The target was a bacterial DUF86 domain-containing protein.

Target sequence: MSQDILGDQQRHLAQLLEAIQRCAWFLQQSRNKVTWPMDGEWLADHKKDVALFETLAAINERFAKLQDSLASAMRHSALLAGEPTDSFLKVLALFEKQRVIDDISDWQRCRAIRNIAAHDYATHYAQIAEHFNLLNELADMLLLTSQRLVNWSAEQLQILPASQDFSTEFDSIFI

Starting minibinder sequence: SFKEIMKAIKAARRFVERGGIPSLRELFELFSLIDNASLTKKERYKLLEELDEVQDLNAAQLKIDAANGISPAERAAQQ

A model of the two together, with the target as the first chain:
């Protein structure tokens, strides 16, 4: 019994949506461990706090993974909707028009901050704190986009996350 | 204006092409210029596309540096 290619693409989107819910929830849990905004002098005073720096590393990792998973899910959603996917800007423009993304400029800011994340390991604590404060502000945009994409996929494509394992936790971010 | 913002983005592109690493603040200033300008949607998307290319070039350089054991702080200090 051969599977059709459409069914495989639908299952892949469902898997991406489940991964998005899980990643978004863990990102939020890590963010909740930090008092925002972070002061650079305070961070320098806590430079040997292992648990704090493990939390900051998790925030970086989850932010980057969430944006990557969202990008993949939006491209697959556009493909399944019969929309152009030959450039990612066209995918972003579609989801800005659909109000899944409020502003493409903020999406591109997320790209900029994750591309420079390697600065996290410099001992210039004022710059590290500024970086994480900007990332934390942009994390709200990624979380809202996650919620809207999950809703959009359910409504427009009738595709739900592959499991509901993290759906309650994901929904709790927005209450 | 569209022309002035494009000139600024092209300058950032040349900086990266010469091995420079734009600061996060410098990149965010370019985004603010786009956000605050009176632009058609076509003009806005063109500027965002051009700036995205600068970010792609920057990411590629940072990836090469990481493979060679060079941190962004070390690269920035060499500028």
């Amino acid at each position: 019994m051969s599977q059709d290619i459409l069914g495989d693409q639908q299952r892949h989107l469902a898997q991406l949506l489940e991964a998005i819910q899980r990643c978004a929830w863990f990102l939020q849990q890590s963010r909740n461990k930090v008092t925002w905004p972070m002061d650079g002098e305070w961070l320098a005073d806590h430079k040997k706090d292992v648990a704090l720096f493990e939390t900051l590393a998790a925030i970086n990792e989850r932010f980057a993974k969430l944006q990557d998973s969202l990008a993949s899910a939006m491209r697959h959603s556009a493909l399944l909707a019969g929309e152009p996917t030959d450039s990612f800007l066209k995918v972003l423009a579609l989801f800005e028009k659909q109000r899944v993304i409020d502003d493409i400029s903020d999406w591109q800011r997320c790209r900029a901050i994750r591309n420079i994340a390697a600065h996290d390991y410099a001992t210039h604590y004022a710059q590290i704190a500024e970086h994480f404060n900007l990332l934390n502000e942009l994390a709200d945009m990624l979380l809202l986009t996650s919620q809207r994409l999950v809703n959009w996929s359910a409504e427009q494509l009738q595709i739900l996350p592959a499991s509901q394992d993290f759906s309650t936790e994901f929904d709790s971010i927005f209450i | 204006s569209f022309k002035e913002i494009m000139k600024a983005i092209k300058a950032a592109r040349r900086f990266v092409e010469r091995g420079g690493i734009p600061s996060l603040r410098e990149l965010f200033e370019l985004f603010s210029l786009i956000d605050n300008a009176s632009l058609t949607k076509k003009e806005r998307y063109k500027l965002l596309e051009e700036l995205d290319e600068v970010q792609d070039l920057n990411a590629a350089q940072l990836k090469i540096d990481a493979a060679n054991g060079i941190s962004p702080a070390e690269r920035a200090a060499q500028q």

All structures and effects described here came from a structural model, and although plausible, they are predictions untested by experiment.

The first round made the mutation Ala59Glu in the binder's third helix, where alanine only grazed the target's Asn115. The change was predicted to be neutral, so the starting design remained the baseline. Glutamate formed a salt bridge with the target's Arg111 and a hydrogen bond to Asn115. Elsewhere, however, binder Arg25 lost its salt bridge to target Glu130, and binder Phe28 lost contact with target Leu134 and Leu138. The gains and losses may have cancelled.

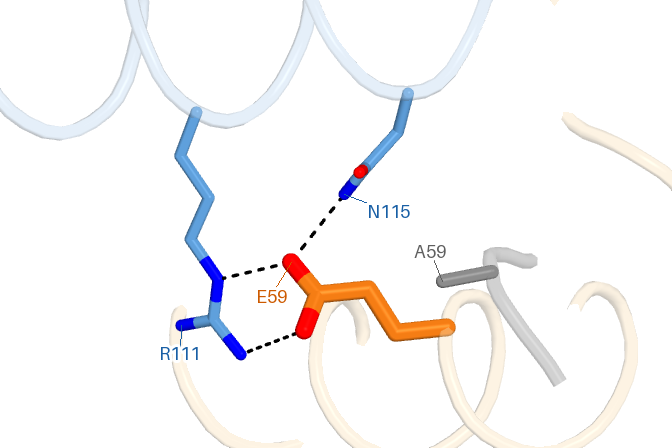
Ala59Glu beside target Arg111 and Asn115, with the old side chain in gray, the new one in orange and target residues in blue. In every panel, a dashed line is a polar contact in that particular model; the description keeps to bonds found in a majority of the models.

Round two tried Glu49Val, also in the third helix, replacing a glutamate that rested against the target's Leu89. This variant was predicted to bind more weakly. Valine still met Leu89, a seemingly natural hydrophobic partner, but the binder's Tyr45 shifted toward that leucine, giving up its contacts with target Ala93 and Ile104 and its hydrogen bond to Glu96. Disturbing the tyrosine probably cost more than valine offered.

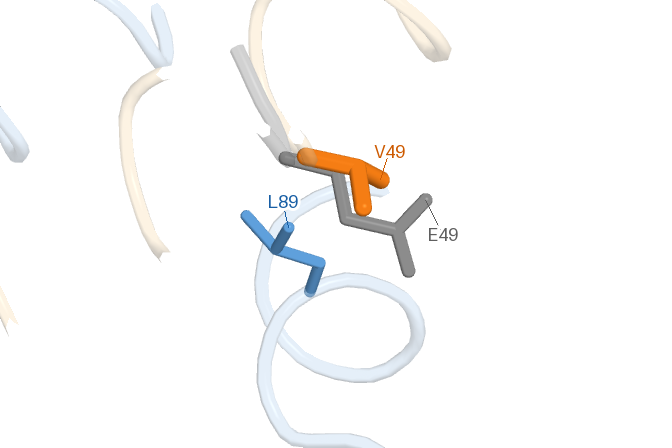
Glu49Val and the target's Leu89.

Next came Gln55Glu. This third-helix glutamine lay against the target's Ala112 and hydrogen-bonded to the backbone of Gln108 and Ala112. The predicted effect was neutral. Glutamate kept the Ala112 contact but lost the hydrogen bonds, as expected of a side chain that cannot normally donate them. Those bonds apparently contributed little.

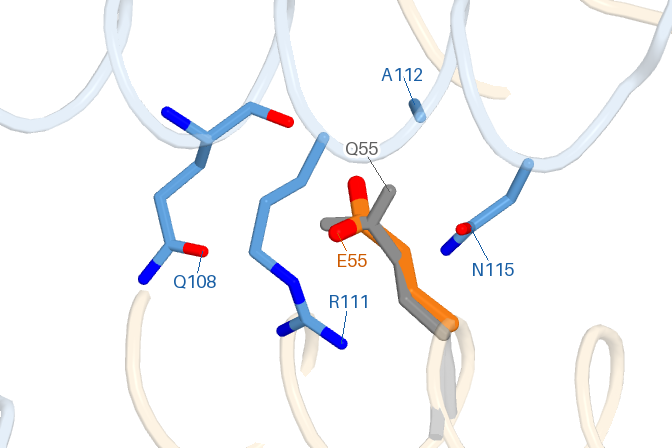
Gln55Glu with target Gln108, Arg111, Ala112 and Asn115.

Ala59His, in round four, returned to the alanine at the fringe of the target's Asn115. Predicted binding was essentially unchanged. Histidine settled against Asn115, and binder Phe28 picked up target Ile113. With alanine, glutamate and histidine faring alike, position 59 seemed to have room for larger side chains without rewarding them.

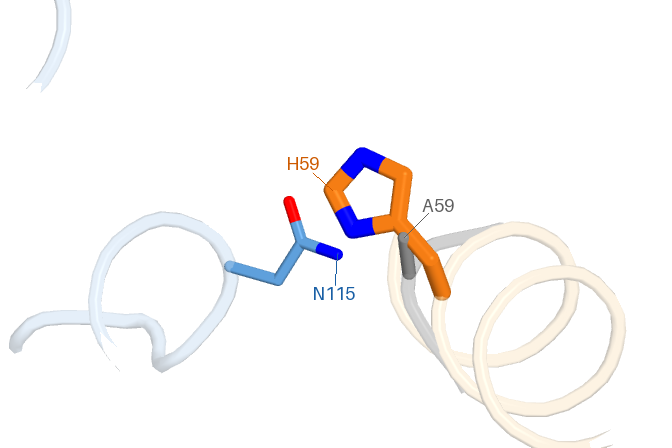
Ala59His next to the target's Asn115.

In round five, Arg44His replaced a third-helix arginine that made salt bridges with the target's Glu96 and Asp103. The mutation was predicted to be deleterious. Histidine reached neither acid and merely brushed the target's Ser105. Shorter and mostly uncharged at neutral pH, it was probably a poor substitute for arginine's long, positive side chain.

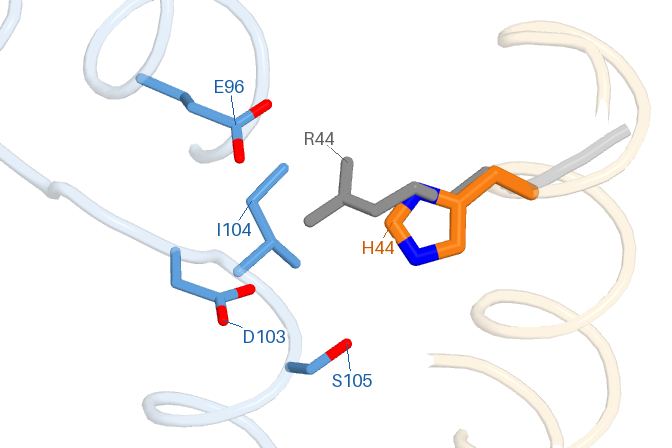
Arg44His among target Glu96, Asp103, Ile104 and Ser105.

Round six exchanged the same salt-bridging arginine for a large aromatic residue, through Arg44Trp. Binding was predicted to be much weaker. Tryptophan made no salt bridges and leaned on the target's Ile104, while binder Tyr45 lost its own hold on Ile104 and binder Leu48 left target Ser105. Both substitutions at position 44 removed the charge pairing, and tryptophan's bulk may have added to the damage by displacing its neighbours.

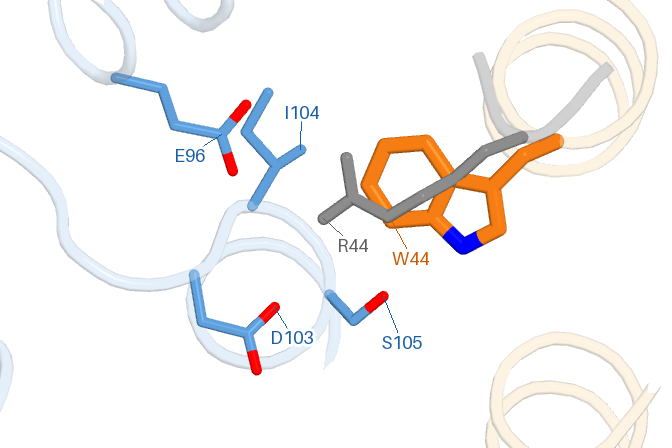
Arg44Trp with the target's Glu96, Asp103, Ile104 and Ser105.

Round seven moved to the binder's second helix with Asp35Pro. The aspartate hydrogen-bonded to the target's Ser105 and formed a salt bridge with Arg109, though it also sat near the like-charged Asp103. The model predicted a deleterious effect. Proline touched Ser105 but made neither polar bond. Relief from the nearby negative charge apparently did not cover that loss, and proline, lacking a backbone amide hydrogen, may also have strained the helix.

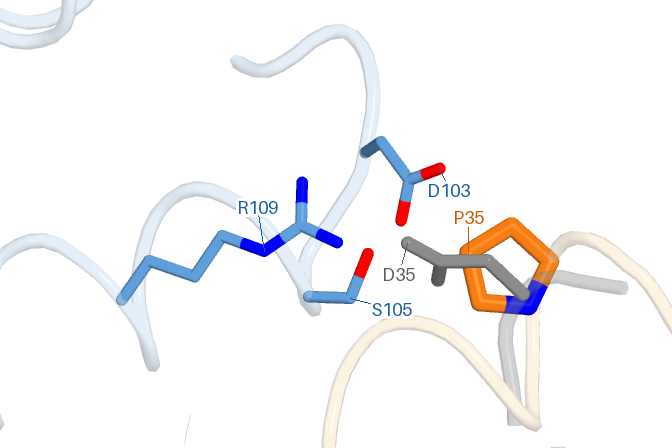
Asp35Pro near target Asp103, Ser105 and Arg109.

Pro22Val, in round eight, altered a binder loop residue that had only marginal contact with the target's Ile116. It was predicted to be beneficial, and the variant became the baseline. Valine had no consistent contact with the target. Elsewhere, binder Ala59 settled onto target Asn115, and the salt bridge from binder Arg25 to target Glu130 dropped out. These contacts did not explain the gain, which may have arisen in the loop's own conformation.

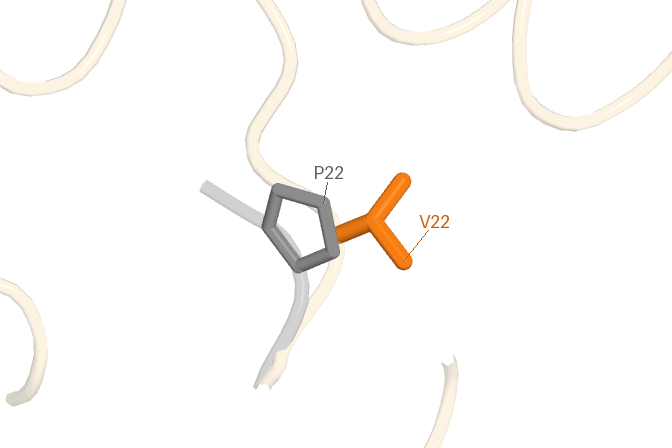
Pro22Val, with no target residue near enough to be drawn.

Round nine introduced Phe31Asp in the second helix, where the phenylalanine ring lay across the target's Gln108 and Arg109. This was predicted to be strongly deleterious. The model could no longer place the binder on the target with confidence, so no new contacts could be read. An acid might seem a good match for arginine, but the long side chains of glutamine and arginine also offer surface for a ring to cover, and a small, charged aspartate presumably could not do that job.

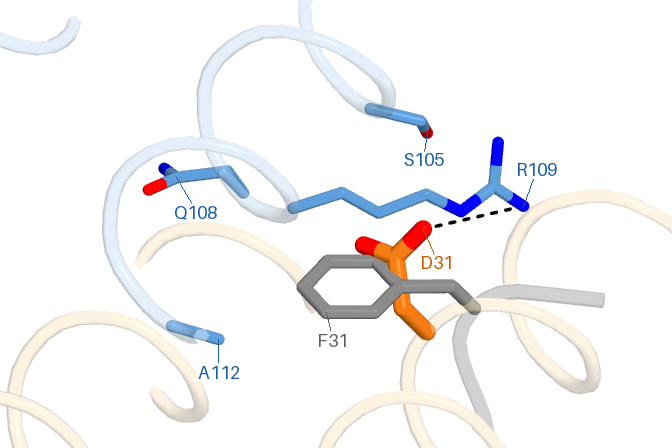
Phe31Asp with target Ser105, Gln108, Arg109 and Ala112.

The tenth round tested Gln55His. In the current baseline, the glutamine's only steady contact was with the target's Ala112. The variant was predicted to bind more weakly. Yet histidine made more contacts, lying against target Arg111 and Ala112 and hydrogen-bonding to Asn115 and the backbone of Arg111. The contacts alone did not account for the result, though the rigid ring may have been an awkward fit.

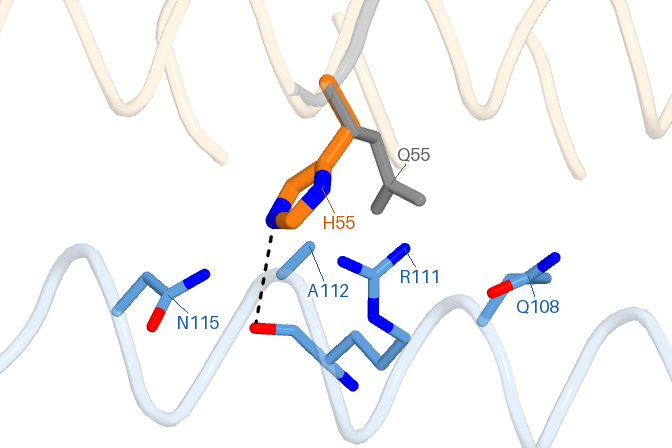
Gln55His beside the target's Gln108, Arg111, Ala112 and Asn115.

Round eleven, Gln55Asn, shortened that same glutamine over the target's Ala112 by one carbon. Tighter binding was predicted, and asparagine joined Val22 in the baseline. It kept the Ala112 contact and added a hydrogen bond to the target's Asn115. Since histidine had also bonded to Asn115, that bond alone was unlikely to be the explanation. Compactness probably mattered too, with asparagine fitting better than the longer glutamine and glutamate or the bulkier histidine.

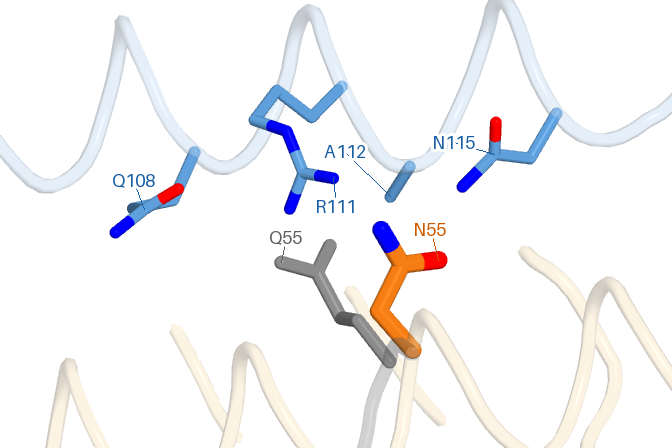
Gln55Asn with target Gln108, Arg111, Ala112 and Asn115.

In round twelve, Asp56Thr replaced the neighbouring aspartate, which formed a salt bridge with the target's Arg111. The prediction was neutral, and aspartate stayed. Threonine hydrogen-bonded to the same arginine. A polar partner seemed sufficient here, perhaps because the binder's Asp52 already supplied Arg111 with a countercharge.

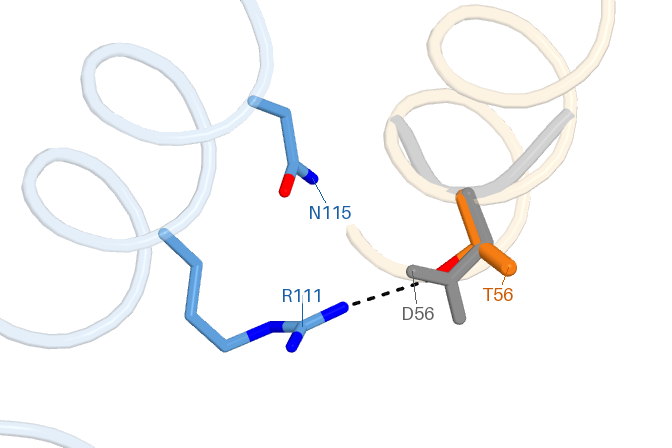
Asp56Thr near target Arg111 and Asn115.

Leu48Phe followed in round thirteen, at a third-helix leucine nestled against the target's Ile104 and Ser105. The variant was predicted to bind far more weakly. Phenylalanine touched the same residues, but farther along the helix, binder Leu62 lost contact with target Ile116. The ring may have been too large for the space, nudging the helix out of position even though the side chain was still hydrophobic.

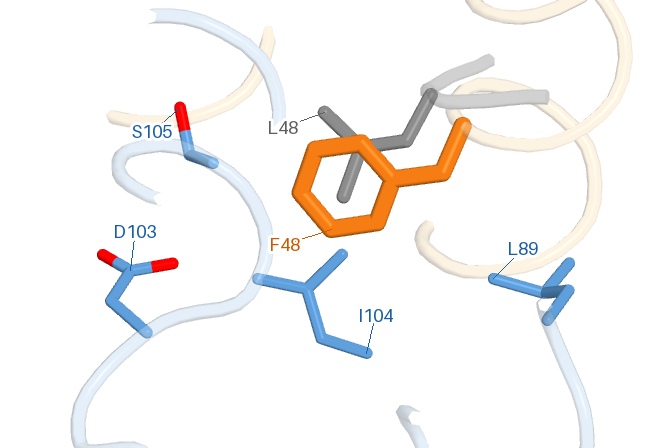
Leu48Phe among target Leu89, Asp103, Ile104 and Ser105.

Round fourteen made Pro72Val in the binder's fourth helix, where proline rested on the target's Asp120. Little or no change in binding was predicted, and proline was kept. Valine contacted both Asp120 and the target's Tyr121, and formed a backbone-to-backbone hydrogen bond with Asp120. The lack of benefit suggested that this outlying patch carried little of the interaction.

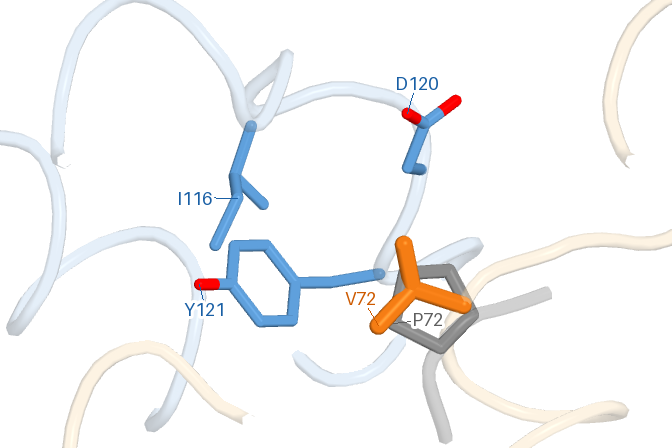
Pro72Val with target Ile116, Asp120 and Tyr121.

In round fifteen, Leu27Phe enlarged a second-helix leucine that scarcely reached the target's Ala112. The mutation was predicted to be neutral and was not carried forward. Phenylalanine lay against both Ala112 and Ile116 of the target. The binder's Leu24 already covered these residues, so the ring may have had little to add.

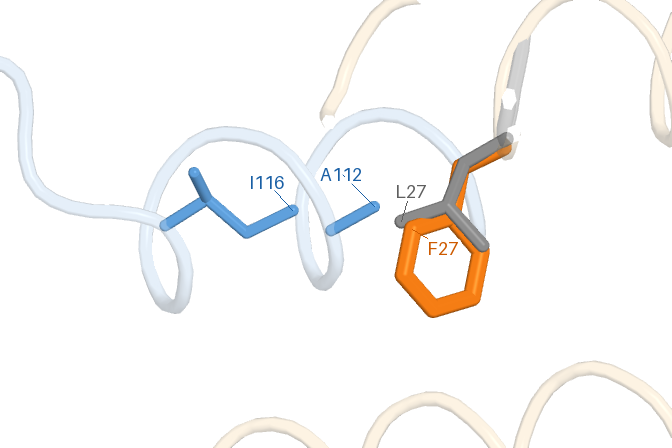
Leu27Phe beside target Ala112 and Ile116.

The best design overall carried Pro22Val and Gln55Asn, and was predicted to bind far more tightly than the starting design. Its interface was modelled with confidence and again showed the salt bridge between binder Arg25 and target Glu130.

Final sequence: SFKEIMKAIKAARRFVERGGIVSLRELFELFSLIDNASLTKKERYKLLEELDEVNDLNAAQLKIDAANGISPAERAAQQ

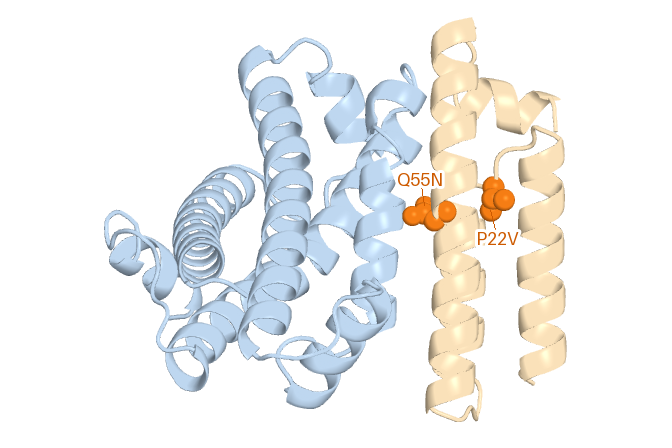
The final complex, with the target in pale blue, the binder in pale orange and the side chains that differ from the start as orange spheres.

Taken together, the predictions favored a binder whose second and third helices presented closely fitted nonpolar side chains flanked by matched charges. The most sensitive binder positions were 31, with an aromatic ring across target Gln108 and Arg109; 48, with a leucine against Ile104 and Ser105; and 44, with a long, positive side chain reaching Glu96 and Asp103. The model also preferred aspartate at 35 for target Ser105 and Arg109, a compact amide at 55 for Ala112 and Asn115, and valine over proline in the loop at 22. Binder Leu24, Phe28 and Tyr45 covered hydrophobic parts of the target, and Asp52 paired with target Arg111, although none of these was mutated.

Binder positions 27, 56, 59 and 72 tolerated the substitutions tried, without predicted gain. The changes to avoid, according to the predictions, were an acid at 31, loss of the positive charge at 44, extra bulk at 48 or 55, proline at 35, and valine at 49, where it appeared to unsettle the binder's Tyr45. On this target, the model favored side chains of suitable size and charge over those that simply made more contacts.